# Fitting a Helical Minibinder to a Bacterial Endonuclease Domain

This site, on a bacterial endonuclease domain-containing protein, poses a mixed chemical problem. Its helices display aromatic side chains among glutamates and other polar residues, while the adjoining loop is rich in arginine. A binder has to cover a greasy surface while accommodating charges of both signs.

Target: MDKITRDKARELRHHPTPQERKLWQYLRGRRLGGFRFRRQHPVGPYILDFYCCERRLAVELDSSQHSFPEHGERDSDRSQTLQAEGIRVLRFWNLDIDRRLQVVAEEIFRALEEV

Starting binder, 84 residues: QREEEREERREEREELEEELDREMRRYWAEIRKLHKKLKKLEESGNFDPEEYEYIERKIEEAREKLNQILTVYEAIEKIEEAEQ

Predicted starting complex, target first:
């Protein structure tokens, strides 16, 4: 199974949240400024929610604005791995997707333009 | 419903999506240009509030168009799910 087929199979096995589906509508098809995004992109042992290879920009959605033990700590190993690959990461709360999606899209667009 | 009619409807939706994709890119290109104008205005030292407000209003108009397009994408997705 080649890399493209493995990547597609991984994407199909993932069950996107409603917020992931909402953001994907802005990102798919090069809709956001002509930049190509992929979903569920692997980097080492980690999986990125959305990734633009052209700009090395990852976008990740967090499920809670409340303090969760699993989400209240920064994963330093993950951050170091992504930094070593030169990958910038933008993080948004799911609430940001629900309430201010246009602002989120514009923040992503600005980051894509800041190469 | 005849298979030919179903396929024609699918092709029409694909054509609509392609047009919407082009409009999405056009409005993002417009926003890019307007942000550059706004940045130049802020850096110039000759701040003109009326020009600033005009540029901001144009950006908001483009945002409204992008939101309208998003709504159509969501409607297309719902129709396709219902046909499965």
């Amino acid at each position: 199974m080649d890399k493209i087929t493995r990547d597609k199979a991984r994407e199909l096995r993932h069950h996107p949240t409603p917020q992931e589906r909402k953001l994907w509508q802005y990102l798919r098809g090069r809709r956001l400024g002509g930049f190509r995004f992929r979903r569920q992109h692997p980097v080492g042992p980690y999986i990125l929610d959305f990734y633009c290879c052209e700009r090395r920009l990852a976008v990740e959605l967090d499920s809670s604005q409340h303090s969760f033990p699993e989400h209240g700590e920064r994963d330093s190993d993950r951050s170091q791995t992504l930094q070593a690959e030169g990958i910038r990461v933008l993080r948004f709360w799911n609430l940001d997707i629900d309430r201010r999606l246009q602002v989120v899209a514009e923040e992503i667009f600005r980051a894509l333009e800041e190469v | 419903q005849r298979e030919e009619e179903r396929e024609e409807r699918r092709e029409e939706r694909e054509e609509l999506e392609e047009e919407l994709d082009r409009e999405m890119r056009r409005y993002w290109a417009e926003i890019r240009k307007l942000h550059k104008k706004l940045k130049k205005l802020e850096e110039s030292g000759n701040f003109d509030p009326e020009e600033y407000e005009y540029i901001e209003r144009k950006i908001e108009e483009a945002r409204e168009k992008l939101n309208q397009i998003l709504t159509v994408y969501e409607a297309i997705e719902k129709i396709e799910e219902a046909e499965q």

Every structure and effect described here comes from computational prediction rather than measurement. Each mutant carries a binder substitution and is compared with the baseline, the best design up to that point.

## The margins and the tyrosine patch

Problem: True or false: N67→K, in helix 2, would boost the binder's affinity for the target.

Solution: False; predicted affinity stays level. Asparagine grazes target Y26 and Q102. The longer lysine settles against Q102 without evident benefit, so the starting design remains the baseline.

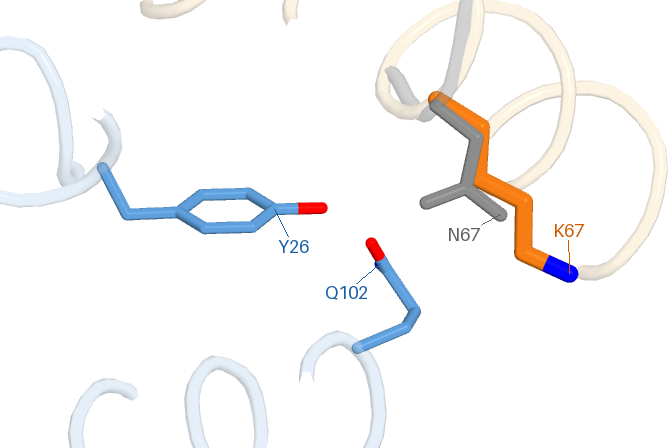
N67→K beside target Y26 and Q102, with the old side chain gray, the new one orange and target residues blue. The close-ups each come from a single predicted structure, whose polar contacts are dashed; some don't hold up in repeat predictions, and the text doesn't count them.

Problem: Does E17→Q, in helix 1, disrupt the binder's association with the target?

Solution: No, modelled association is unaffected. Both side chains only brush target R31, suggesting that the charge contributes little in this design. The baseline keeps glutamate.

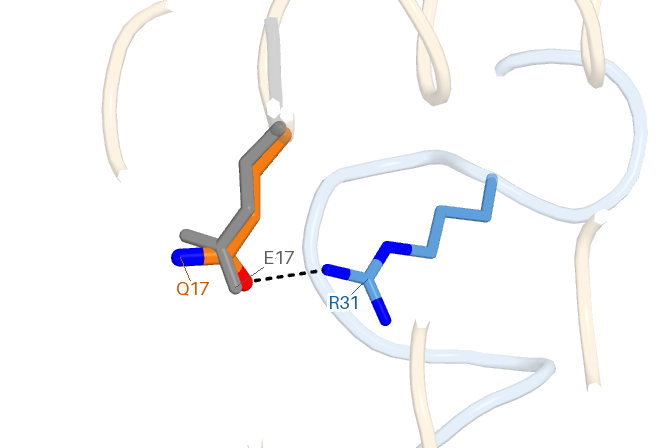
E17→Q near target R31.

Problem: Can you tell whether L70→Y, in helix 2, damages the interface?

Solution: Yes, binding is predicted to suffer. Leucine rests against target Q25 and Y26. Tyrosine keeps only Y26, and binder M24 and W28 lose their own contact with that ring. The bulkier side chain may disturb its neighbours' fit, and it is dropped.

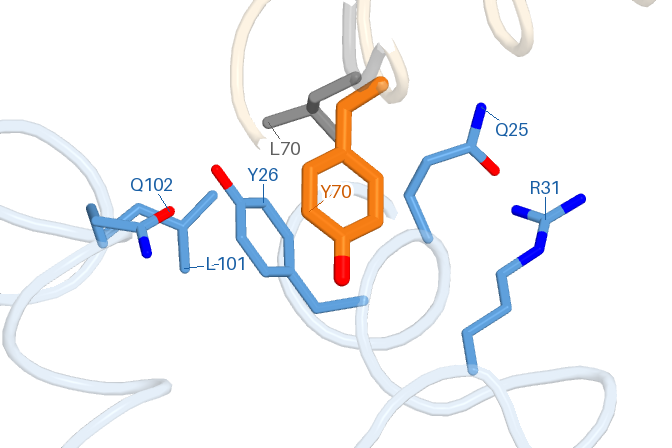
L70→Y among target Q25, Y26, R31, L101 and Q102.

## The arginine loop and the flanking helices

Problem: How would you describe the impact of D21→S, in helix 1, on binding?

Solution: Strongly negative, by prediction. Aspartate lies against target R31 and forms a salt bridge with it. Serine offers a hydrogen bond, apparently a poor replacement for the charge pair, so aspartate stays.

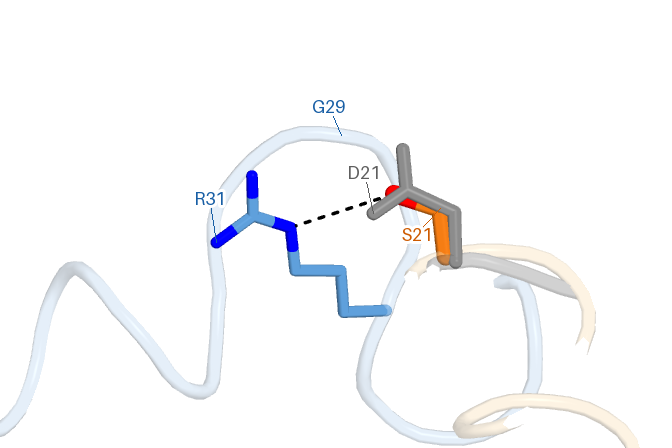
D21→S beside target G29 and R31.

Problem: True or false: R32→L, in helix 1, would raise affinity.

Solution: False; computed affinity goes down. Leucine still touches target F109 and E113 but cannot form arginine's salt bridge with E113. That loss is a plausible cause, although other contacts shift too: binder M24 leaves target Y26, while binder E77 pairs with target R28. Arginine is retained.

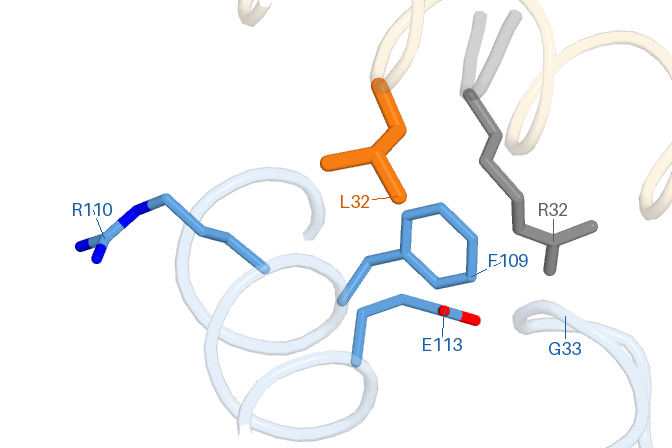
R32→L with target G33, F109, R110 and E113.

Problem: Does R25→Y, in helix 1, disrupt association?

Solution: Yes, predicted association is disrupted. Arginine donates hydrogen bonds to the backbone of target G29 and R30, whereas tyrosine leans on target G34. A new salt bridge between binder E17 and target R31 seems insufficient to compensate, and the baseline stands.

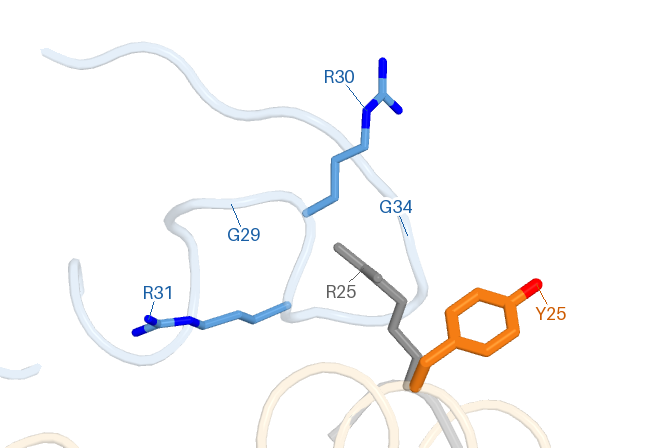
R25→Y alongside target G29, R30, R31 and G34.

Problem: Could you say whether L66→K, in helix 2, damages the interface?

Solution: Yes, binding is expected to suffer badly. Leucine only skims target Y26 and Q102, yet the mutant cannot be reliably placed on the target and is discarded. Such light contacts do not explain so large a loss.

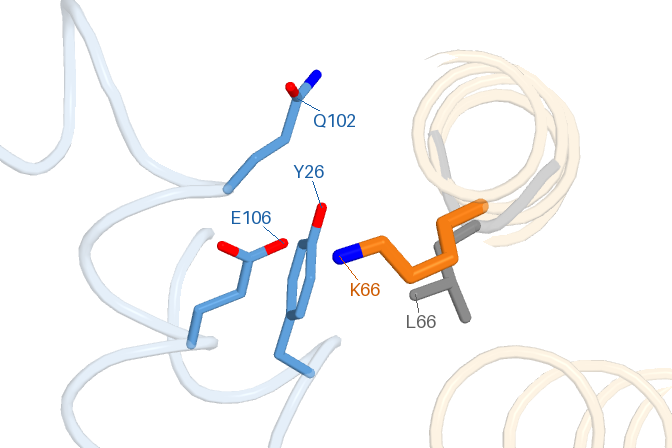
L66→K near target Y26, Q102 and E106.

Problem: What impact does L70→E have on binding?

Solution: A large negative one is predicted. Leucine's packing against target Q25 and Y26 gives way to an uncertain binding arrangement. Burying a carboxylate beside an aromatic ring would probably be costly, since it must shed water. The mutant is set aside.

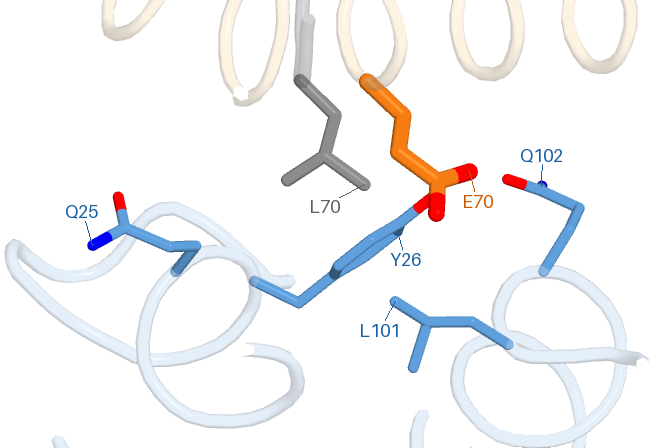
L70→E among target Q25, Y26, L101 and Q102.

Problem: True or false: D21→E would boost affinity.

Solution: False; modelled affinity falls sharply, and no dependable complex emerges. Glutamate preserves the charge that pairs with target R31 but adds a methylene group. Together with the serine result, this suggests that both charge and reach matter. Aspartate remains.

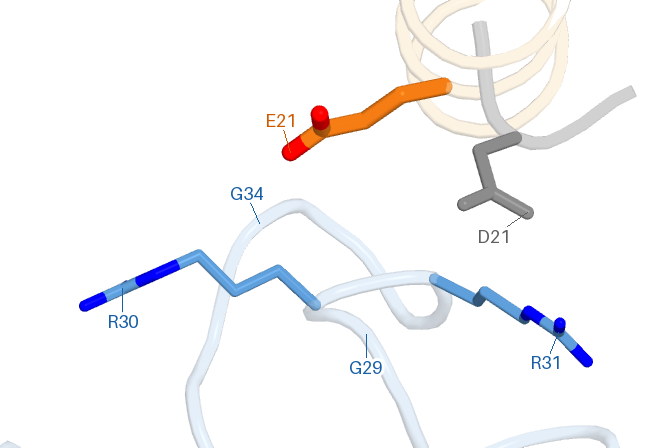
D21→E beside target G29, R30, R31 and G34.

## Around the target's aromatic residues

Problem: Does L70→V disrupt association with the target?

Solution: No, predicted association is promoted, and this mutant becomes the baseline. Valine keeps contact with target Y26 and gives up Q25, while binder E17 gains a salt bridge with target R31. Given the tyrosine and glutamate results, a compact nonpolar side chain seems to seat the binder best.

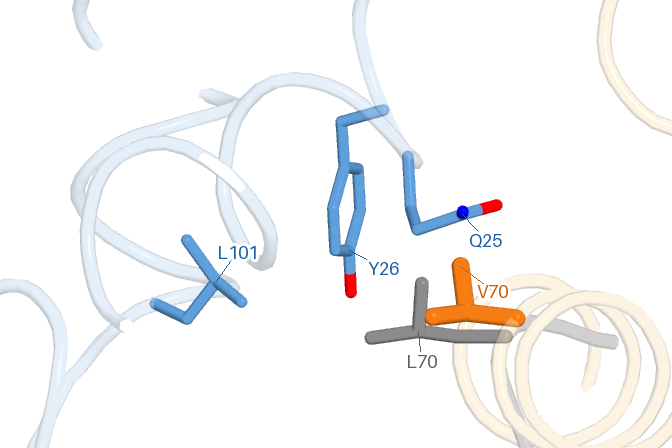
L70→V with target Q25, Y26 and L101.

Problem: Can you tell whether H35→F, in helix 1, harms the interface?

Solution: No, it is expected to benefit binding, and it joins valine in the baseline. Histidine has no consistent partner, whereas phenylalanine lies against target F109 and R110, plausibly extending the buried surface. Meanwhile, binder R25 trades its hydrogen bond to the target R30 backbone for packing against target R31.

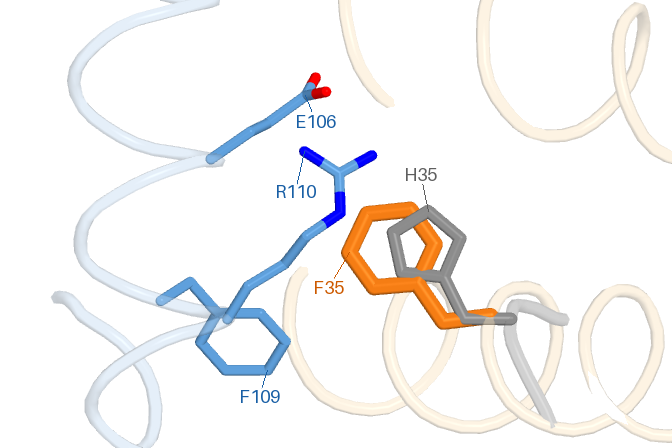
H35→F beside target E106, F109 and R110.

## Around target R31 and Q25

Problem: How would you describe the impact of E17→L on binding?

Solution: Strongly negative, as computed. In this baseline the glutamate forms a salt bridge with target R31, which leucine cannot do, and the mutant has no trustworthy placement. Glutamine may have been tolerated earlier because that bridge had not formed, or because it is polar. Glutamate stays.

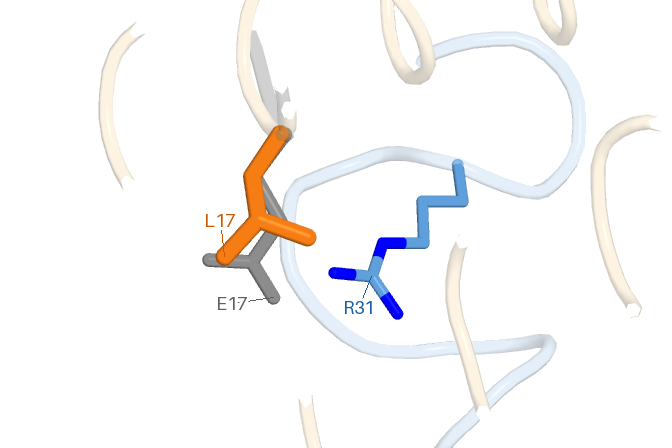
E17→L near target R31, with the mutant laid onto the earlier design's pose.

Problem: True or false: Y73→F, in helix 2, would increase affinity.

Solution: False; predicted affinity drops. The ring still meets target R31 and now touches Q25, but removing the hydroxyl removes a hydrogen bond to R31. Binder E17 also loses its salt bridge to that arginine. Either loss could contribute, and the baseline is unchanged.

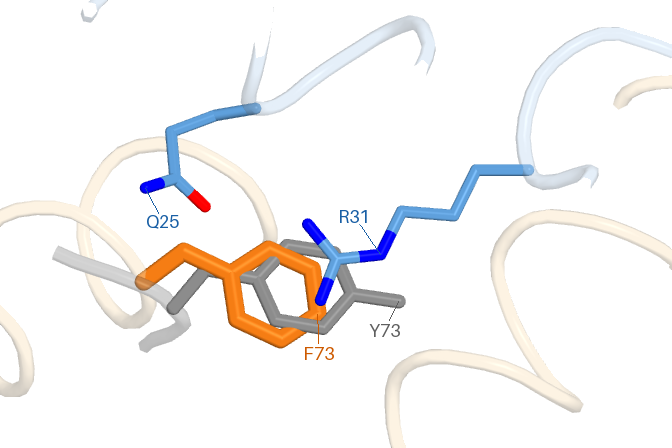
Y73→F beside target Q25 and R31.

Problem: Does Y73→G disrupt association?

Solution: No, modelled association improves, and glycine is carried forward. Tyrosine's contacts with target R31 vanish, leaving a faint touch on target Q25. However, binder E17 keeps its bridge to R31 and adds one to target R28, and binder V70 reaches Q25. Binder I31 loses contact with target F109, and binder E77 loses its hydrogen bond to Q25.

The tyrosine's hydrogen bond therefore looks dispensable. Removing the ring may let the binder settle differently, whereas phenylalanine retains the bulk without the polar contact.

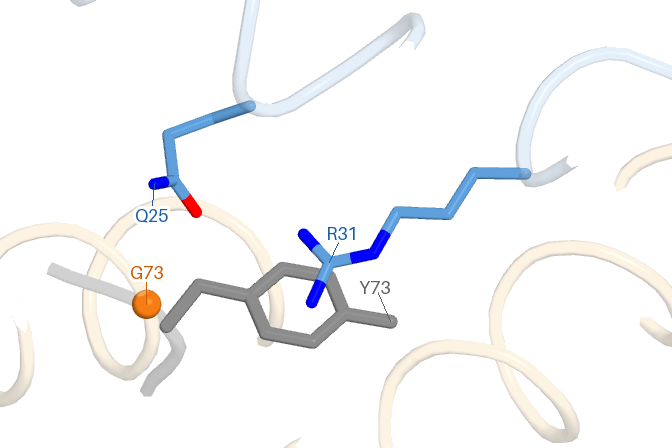
Y73→G beside target Q25 and R31.

## Along the target's C-terminal helix

Problem: Could you say whether L66→M damages the interface?

Solution: No, binding is predicted to hold. Leucine now grazes only target Q102, and methionine brushes both Q102 and Y26. Unlike lysine, methionine preserves the position's nonpolar character, which may be why it is tolerated. The baseline keeps leucine.

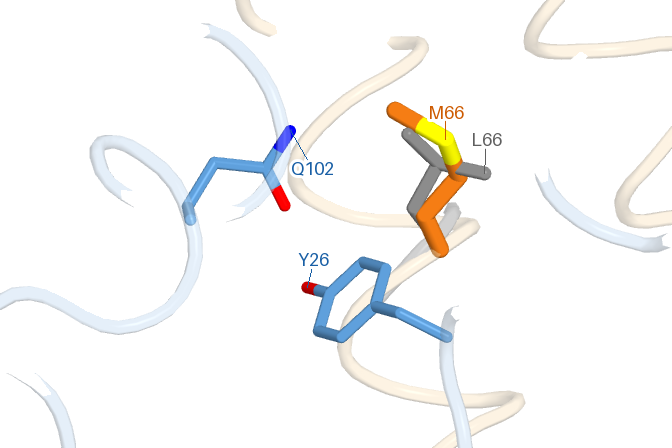
L66→M near target Y26 and Q102.

Problem: What impact does F35→Q have on binding?

Solution: A negligible one is expected. Phenylalanine's packing against target E106, F109 and R110 is exchanged for a hydrogen bond to E106. Either way of engaging this helix appears to serve, where the original histidine made no steady contact. Phenylalanine is retained.

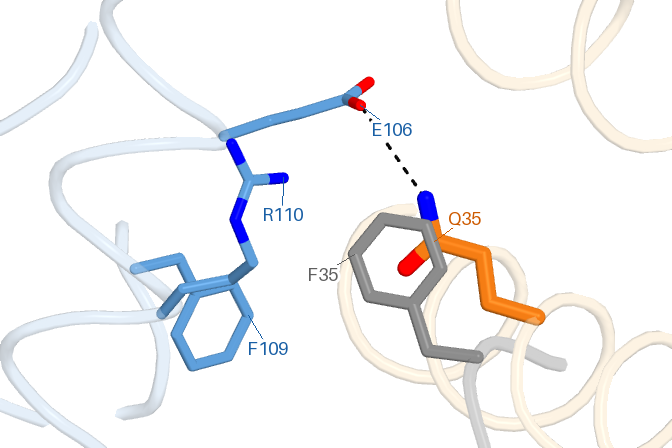
F35→Q beside target E106, F109 and R110.

## The whole interface

The best design combines H35→F + L70→V + Y73→G. Its predicted binding is far better than that of the starting design, and its interface is modelled with confidence.

Final binder: QREEEREERREEREELEEELDREMRRYWAEIRKLFKKLKKLEESGNFDPEEYEYIERKIEEAREKLNQIVTVGEAIEKIEEAEQ

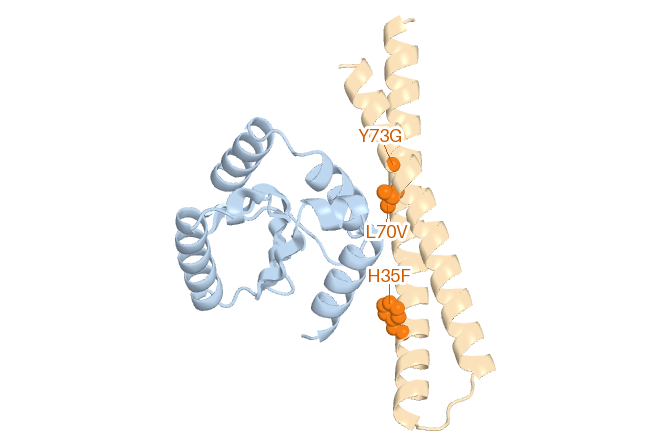
The final complex, with the target pale blue, the binder pale orange and the substitutions H35→F + L70→V + Y73→G as orange spheres.

Facing the target's arginines, the predictions favor well-placed acidic side chains. Binder D21 pairs with target R31, and neither serine nor glutamate replaces it. Binder E17 bridges target R28 and R31, while binder E77 and E81, both untested, pair with target R21. The binder's own arginines supply the complementary chemistry: R25 holds the target G29 backbone, R32 pairs with target E113, and the untested R63 pairs with target E106.

Between these charges, binder M24 and W28 cover target Y26, with W28 extending across target L32, A105, E106 and F109. Neither is varied, so their importance is inferred from contacts alone. Around them, the predictions favor a small nonpolar residue at binder position 70, phenylalanine or glutamine at 35, leucine or methionine at 66, and glycine over an aromatic ring at 73. They disfavor bulk or negative charge at 70, lysine at 66, and hydrophobic replacements for the charged side chains at 17, 25 and 32.